Nanobody variants against a DUF2815 family protein

Target, a DUF2815 family protein from Pseudomonadota: MKKVIATSFADPKDVERYNKVLAETGSEKAALQAGDNGVGAWGDITATEEEAICALPPEVIKEKWGSLKQAKRKPVAVKYVDVVVTGVLGDIMPSVKNIKNGAGIDLNPGFAIRLGLKPPFKTDVEWEWGDGG

Starting nanobody, numbered sequentially rather than by an antibody scheme: EVQLVESGGGLVQPGRSLTLSCAASGFISEYSPMGWYRQAPGKQRELVAAISVVGTYYADSVKGRFTISRDNAKNSIYLQMNSLRPEDTALYYCARGLSPRFALQYDYWGQGTQVTVSS

Folding the sequences together gives this model.
């Protein structure tokens, strides 16, 4: 497993803020600056507790699967302390050189609740591609 | 690899129209945010129009005159530019992001197509 910093995404408060700002201003630009729209790069609904969904940097995805297109919903196992949860890849983080907060994986509410994490968080986890194998 | 190729620029008179095209190759989905930027000589690059899963965005200076559209079957976006003004003279760039959740963050850029509006 790889050690990385995990951050939360599609947090309920951020999605609520996105929707509020969008309704008030009609501006998606302003809404995305305020929050998160809860939709991943392949169209998965990330703002949910019903499914564990993560995001990874494009370089990490391409290293394993050769392309971003091939990686939709590939299994990802995440370990926090002594709890391991397997979910799916449902979104893409910025390129590694553009990540400012040092995060190596983003975890949605479905991952958070299963790992015992309360959003927002920034914490050490281990992860690996689910097999497959 | 994502590659973006702009076309459709040229020299036109004020009040005329142009349509810019941006053909994309590599990974593209209907969820990928895309946009048009422009840069005039001596000025900073500015966002002109963007398209995402939620809708479209336009800079105030082009609202009502410019229309962004997407054709997912052709992996292309377009910028219809009507009522062109000399102030619209710029190099126009196509840009593309990877995830809809990031506000106007684009990872891939084209080479640009020149639009010149002059009498």
């Amino acid at each position: 497993m790889k050690k990385v910093i995990a951050t939360s995404f599609a947090d309920p408060k951020d999605v609520e803020r996105y929707n509020k700002v969008l309704a008030e201003t009609g501006s998606e630009k302003a809404a995305l600056q305020a929050g998160d729209n809860g939709v991943g790069a392949w169209g998965d609904i990330t703002a949910t507790e019903e499914e564990a969904i993560c995001a990874l940097p494009p370089e990490v995805i391409k290293e394993k699967w050769g392309s971003l297109k091939q990686a939709k919903r590939k299994p990802v196992a995440v370990k926090y302390v002594d709890v391991v949860v397997t979910g799916v890849l449902g979104d893409i983080m910025p390129s590694v050189k553009n990540i400012k907060n040092g995060a190596g994986i983003d975890l949605n509410p479905g991952f958070a609740i299963r790992l015992g994490l309360k959003p927002p968080f920034k914490t050490d986890v281990e992860w690996e591609w689910g097999d497959g194998g | 690899e994502v590659q973006l190729v702009e076309s459709g620029g040229g020299l036109v008179q004020p009040g005329r129209s142009l349509t810019l095209s941006c053909a994309a190759s590599g990974f593209i989905s209907e969820y990928s945010p895309m946009g048009w930027y422009r840069q005039a000589p001596g000025k900073q690059r500015e966002l002109v129009a963007a398209i995402s899963v939620v809708g479209t965005y336009y800079a105030d200076s082009v609202k009502g005159r410019f229309t962004i559209s997407r054709d997912n079957a052709k992996n292309s976006i377009y910028l219809q530019m009507n009522s062109l003004r000399p102030e619209d003279t710029a190099l126009y760039y196509c840009a593309r992001g990877l995830s809809p959740r990031f506000a106007l963050q684009y990872d891939y850029w084209g080479q640009g197509t020149q639009v010149t509006v002059s009498s």

All structures and binding outcomes below were computed predictions, not measurements.

1. L98Y was predicted to impair binding relative to the starting design, which remained the incumbent. Leu98, in the binder's CDR3, had rested against Pro58, Leu68 and Ile92 of the target. With tyrosine there, the binder could not be placed reliably. A larger ring with a polar tip may have fitted this hydrophobic patch poorly.

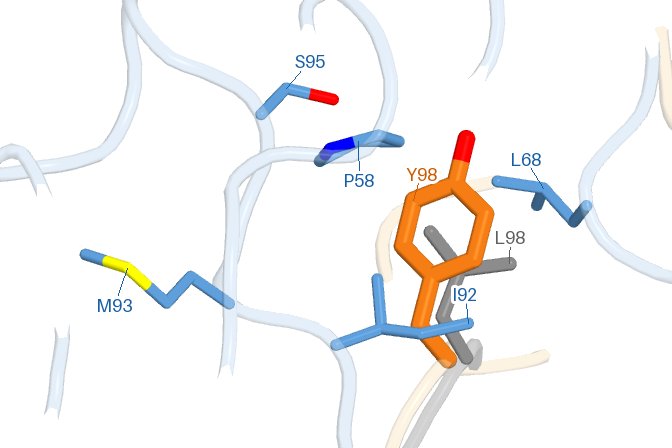
L98Y, with the old side chain in gray, the new one in orange and target residues including Pro58, Leu68 and Ile92 in blue. The close-ups each come from a single predicted structure, whose polar contacts are dashed; some don't hold up in repeat predictions, and the text doesn't count them.

2. The F27P design's modelled affinity was lower than the incumbent's. Phe27 of CDR1 had lain against target Trp42, Leu68 and Lys69, and the mutant gave no dependable binding geometry. Proline has little reach and restricts the backbone, so either lost packing or an altered loop could have been responsible.

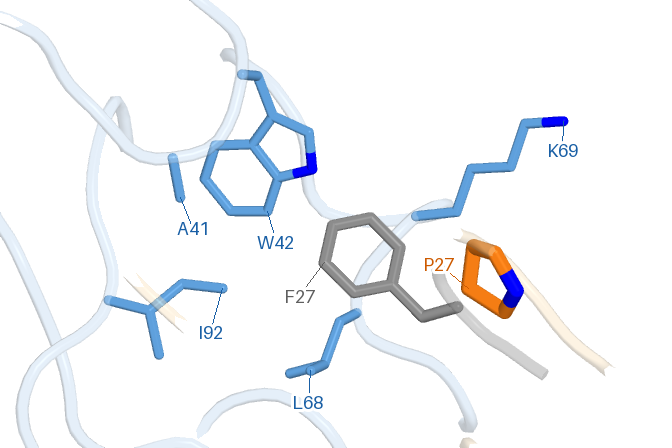
F27P, shown with target Trp42, Leu68, Lys69 and Ile92.

3. The binder with P100V was expected to bind far less avidly than the incumbent. In CDR3, Pro100 had contacted target Val39 and Gly40 while its backbone hydrogen-bonded to target Asn37. No trustworthy complex emerged with valine. Because valine is also small and nonpolar, the result suggested that the backbone shape imposed by proline mattered.

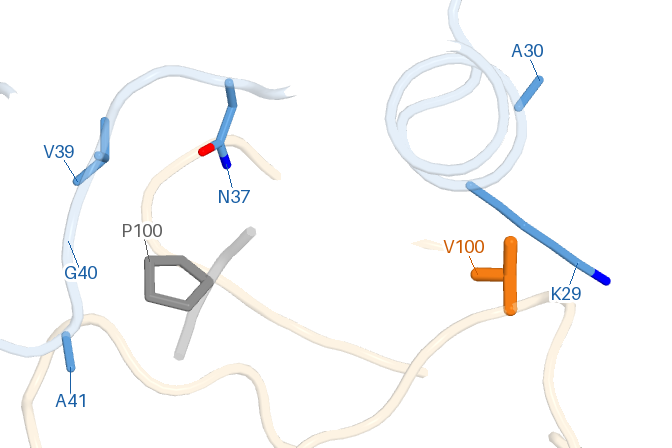
The P100V variant laid onto the earlier design's pose, with target Asn37, Val39 and Gly40.

4. A103Y made essentially no difference to predicted binding and was not kept. Ala103 of CDR3 had touched Leu32 in a target helix, and tyrosine extended that contact to target Glu28 and Lys29. Binder Asp107 also gained a hydrogen bond to target Asn98. The contacts did not explain why this broader footprint brought no benefit.

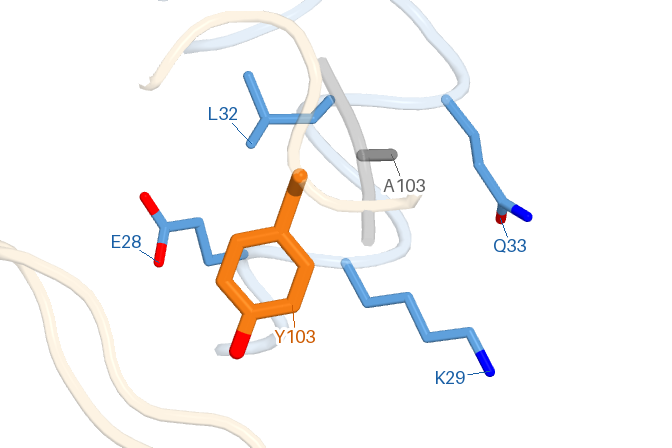
A103Y beside target Glu28, Lys29, Leu32 and Gln33.

5. Computed affinity was lower for R101N than for the incumbent. Arg101 of CDR3 had formed salt bridges with target Asp91 and Asp106 and lain alongside target Phe9 and Asp36. The mutant's placement was uncertain, but a short, neutral asparagine presumably lacked both the reach and the charge that suited this acidic site.

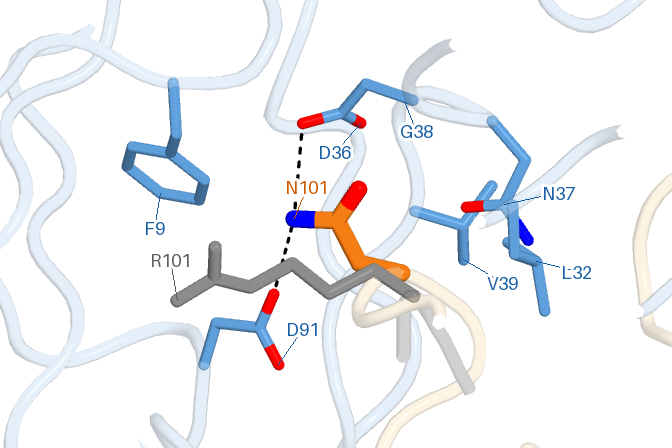
R101N with target residues including Phe9, Asp36 and Asp91.

6. The D107Q design was predicted to hold the target less tightly than the incumbent did. Asp107 of CDR3 had only grazed target Ser95 and Asn98, and the glutamine variant could not be positioned with confidence. Such marginal contacts did not account for the loss, although an indirect effect on loop shape was possible.

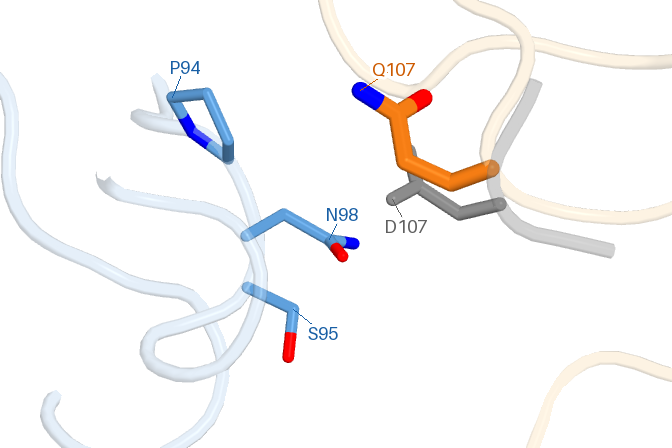
D107Q near target Pro94, Ser95 and Asn98.

7. V54G improved predicted binding, and this design became the incumbent. Val54 of CDR2 had pressed against Glu28 in a target helix, whereas glycine only skimmed target Tyr18 and Glu28. The hydrogen bond from binder Ser52 to that glutamate was also lost, so the contacts alone did not explain the gain. Removing a branched, nonpolar group beside a charged residue, or freeing the backbone, may have helped.

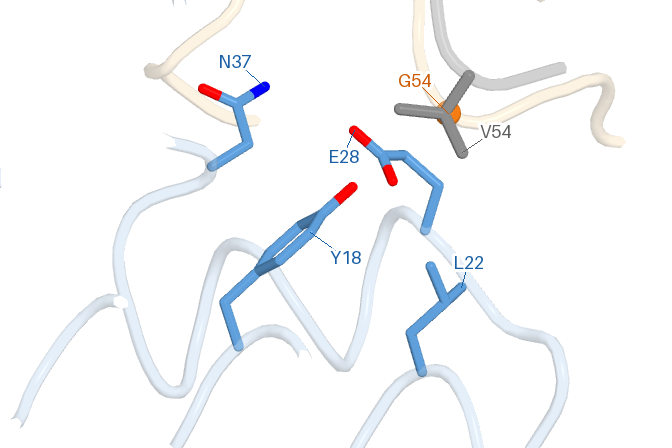
V54G, shown with target Tyr18, Leu22, Glu28 and Asn37.

8. The F27R design's predicted affinity fell below that of the new incumbent. Where the CDR1 phenylalanine had engaged target Trp42, Leu68 and Lys69, arginine made only glancing contact with Lys69. A positive charge was probably ill suited to a largely nonpolar surface bordered by a lysine.

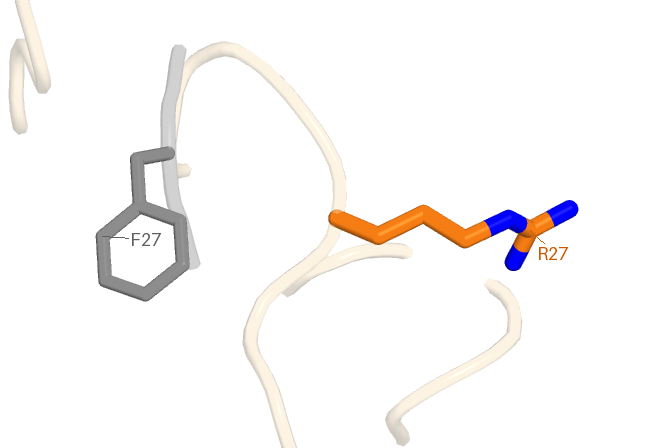
F27R, with the old binder laid onto the new pose and no target residue close enough to be drawn.

9. The binder with Y31F was expected to bind about as avidly as the incumbent, which was retained. Tyr31 of CDR1 had met target Val39, Trp42 and Gly43. Phenylalanine preserved the contacts with Trp42 and Gly43, and binder Tyr57 came to rest on target Lys29. The hydroxyl at position 31 therefore appeared dispensable.

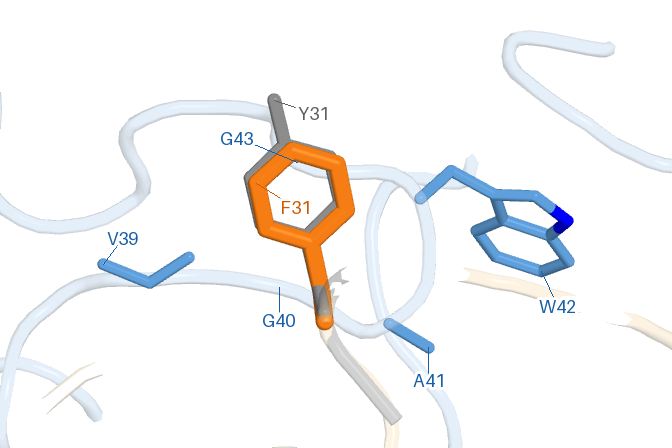
Y31F beside the target segment from Val39 to Gly43.

10. F27I left predicted binding about the same and was not carried forward. Isoleucine gave up the phenylalanine's packing against target Trp42, Leu68 and Lys69, merely brushing the lysine. However, binder Ile28 now reached target Leu68, and binder Tyr57 met target Lys29. These contacts may have compensated, which would explain why isoleucine was tolerated where proline and arginine were not.

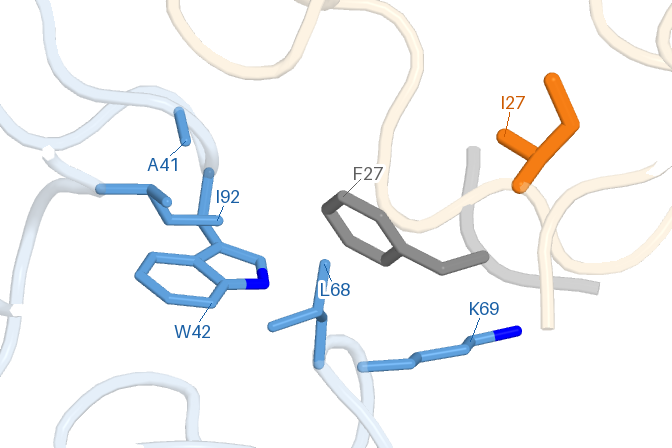
F27I with target residues including Trp42, Leu68 and Lys69.

11. Modelled affinity for the target was far lower with R101M than with the incumbent. Methionine offered a long side chain that could in principle lie along target Phe9 and Asp36, but it could not replace arginine's salt bridges to target Asp91 and Asp106. No reliable complex was obtained. Together with R101N, this pointed to the charged group as the important feature.

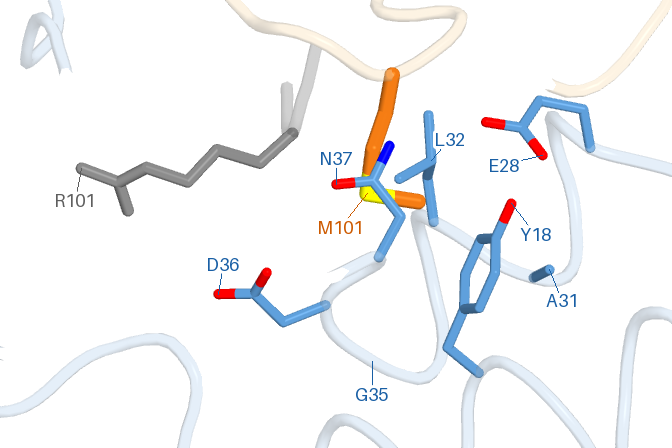
The R101M variant laid onto the earlier design's pose, with target Leu32, Asp36 and Asn37.

12. The binder with Y31I was predicted to bind less avidly than the incumbent. Tyrosine's contacts with target Val39, Trp42 and Gly43 gave way to faint ones along the same loop. Binder Phe27 also lost its hold on target Trp42, Leu68 and Lys69. An aromatic ring at position 31 may thus have helped to seat other parts of CDR1.

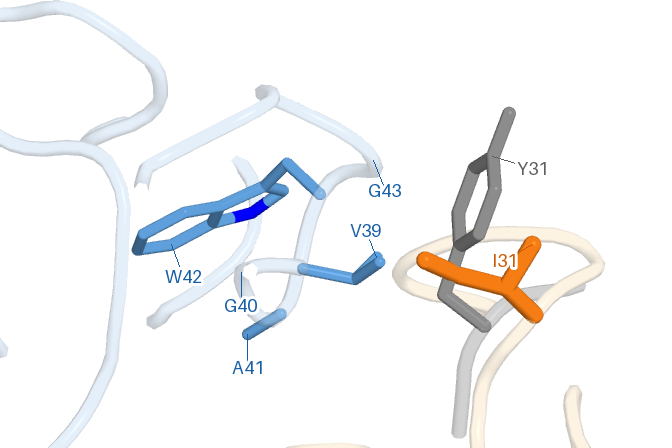
Y31I, shown with target Val39, Gly40, Ala41, Trp42 and Gly43.

13. Y31R was predicted to impair binding severely. The ring that had lain on target Val39, Trp42 and Gly43 was replaced by a flexible, charged chain, and the binder's position became uncertain. Of the replacements at this site, only phenylalanine had been tolerated, consistent with this uncharged target loop preferring a flat aromatic face.

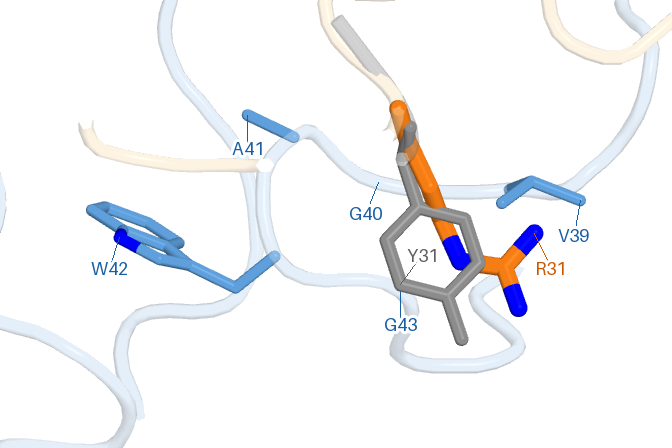
Y31R alongside target residues Val39 through Gly43.

14. The S99Y design's computed affinity was far below the incumbent's. Ser99 of CDR3 had hydrogen-bonded to target Asp91, which also paired with binder Arg101. The mutant yielded no convincing arrangement on the target. Tyrosine carries its hydroxyl much farther from the backbone, so it probably could not reproduce the bond and may have crowded its neighbours.

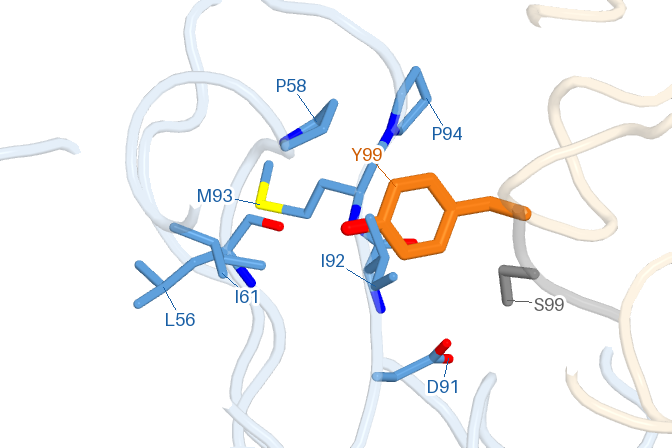
The S99Y variant laid onto the earlier design's pose, with target Pro58, Asp91, Ile92 and Pro94.

15. The binder with L98I was expected to bind much less avidly than the incumbent. Leucine had fitted against target Pro58, Leu68 and Ile92, whereas its isomer left the complex poorly defined. Isoleucine is similarly hydrophobic but branches closer to the backbone. Taken with L98Y, this suggested that the patch was selective for shape.

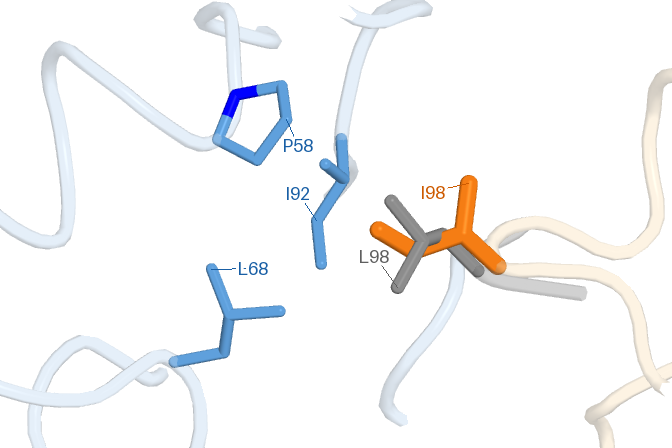
L98I with target Pro58, Leu68 and Ile92.

16. P100N greatly weakened predicted binding. Proline's backbone hydrogen bond to target Asn37 and its contacts with target Val39 and Gly40 could not be followed in the mutant, whose placement was unreliable. Both a polar and a nonpolar replacement had now fared badly, supporting the inference that proline held CDR3 in a suitable conformation.

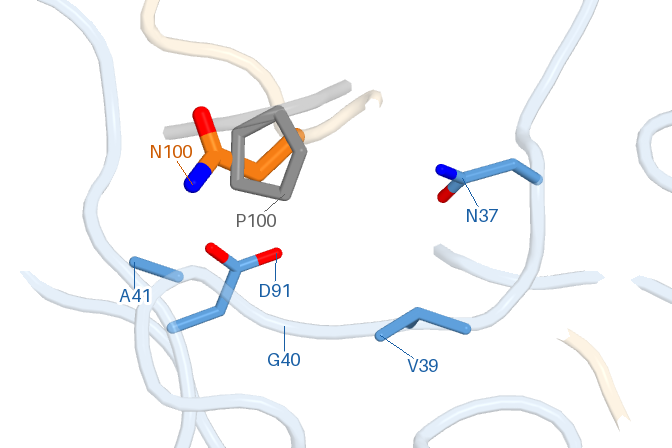
P100N near target Asn37, Val39, Gly40 and Asp91.

17. The A103N design's predicted affinity was about the same as the incumbent's, and alanine was retained. Asparagine kept the contact with target Leu32, leaned on target Lys29 and hydrogen-bonded to that lysine's backbone. Binder Tyr57 also reached the same lysine. As with A103Y, added contacts brought no clear advantage, perhaps because ordering and desolvating a larger side chain offset them.

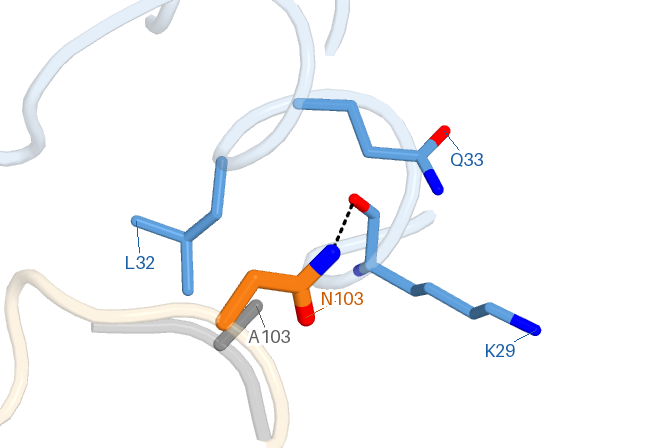
A103N beside target Lys29, Leu32 and Gln33.

18. The binder with L104F was predicted to bind far more avidly than the incumbent and replaced it. Leu104 of CDR3 had contacted target Lys29, while phenylalanine covered both Lys29 and Leu32 on the target helix. In CDR2, Ser52 regained its hydrogen bond to target Glu28, and the Gly54 backbone bonded to the same residue. The broader ring may have settled the binder against the helix, bringing CDR2 into register.

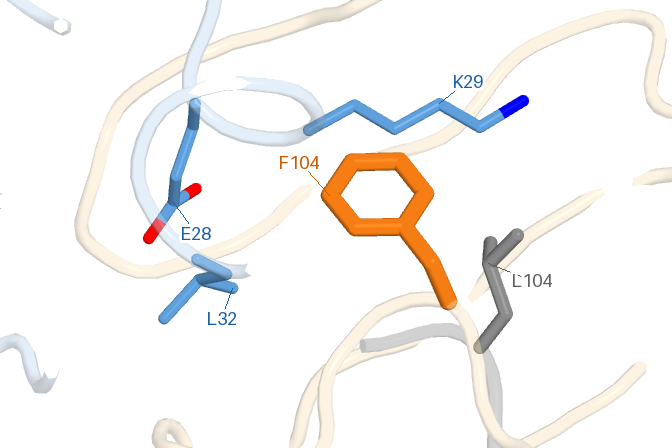
L104F, shown with target Glu28, Lys29 and Leu32.

The best design overall carried V54G and L104F. Its predicted binding was far better than that of the starting design, and its interface was modelled with moderate confidence.

Final sequence: EVQLVESGGGLVQPGRSLTLSCAASGFISEYSPMGWYRQAPGKQRELVAAISVGGTYYADSVKGRFTISRDNAKNSIYLQMNSLRPEDTALYYCARGLSPRFAFQYDYWGQGTQVTVSS

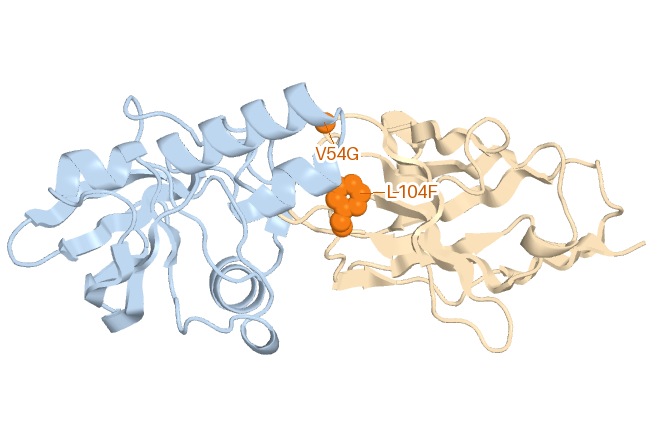
The whole final complex, with the target in pale blue, the binder in pale orange and the V54G and L104F sites as orange spheres.

The predictions favored an interface centred on binder positions 98 to 101 of CDR3. Leu98 fitted the hydrophobic patch of target Pro58, Leu68 and Ile92, and the small Ser99 bonded to target Asp91. Pro100 met the target loop at Asn37, Val39 and Gly40, and Arg101 supplied a positive charge for target Asp91 and Asp106. Every replacement tried in this stretch was unfavorable, including the conservative L98I. Binder Phe102, which lay on target Met93 and Pro94 in the final design, was not varied.

Against the target helix bearing Glu28, Lys29 and Leu32, the predictions preferred phenylalanine to leucine at binder position 104 and glycine to valine at 54, although L104F was examined only with Gly54 present. Alanine sufficed at binder position 103. Near target Trp42, they favored an aromatic ring at binder position 31 and a sizeable hydrophobic residue, phenylalanine or isoleucine, at 27. The binder changes they disfavored were proline or arginine at 27, loss of the ring at 31, added bulk or altered branching at 98, a large side chain at 99, loss of proline at 100 and a neutral residue at 101.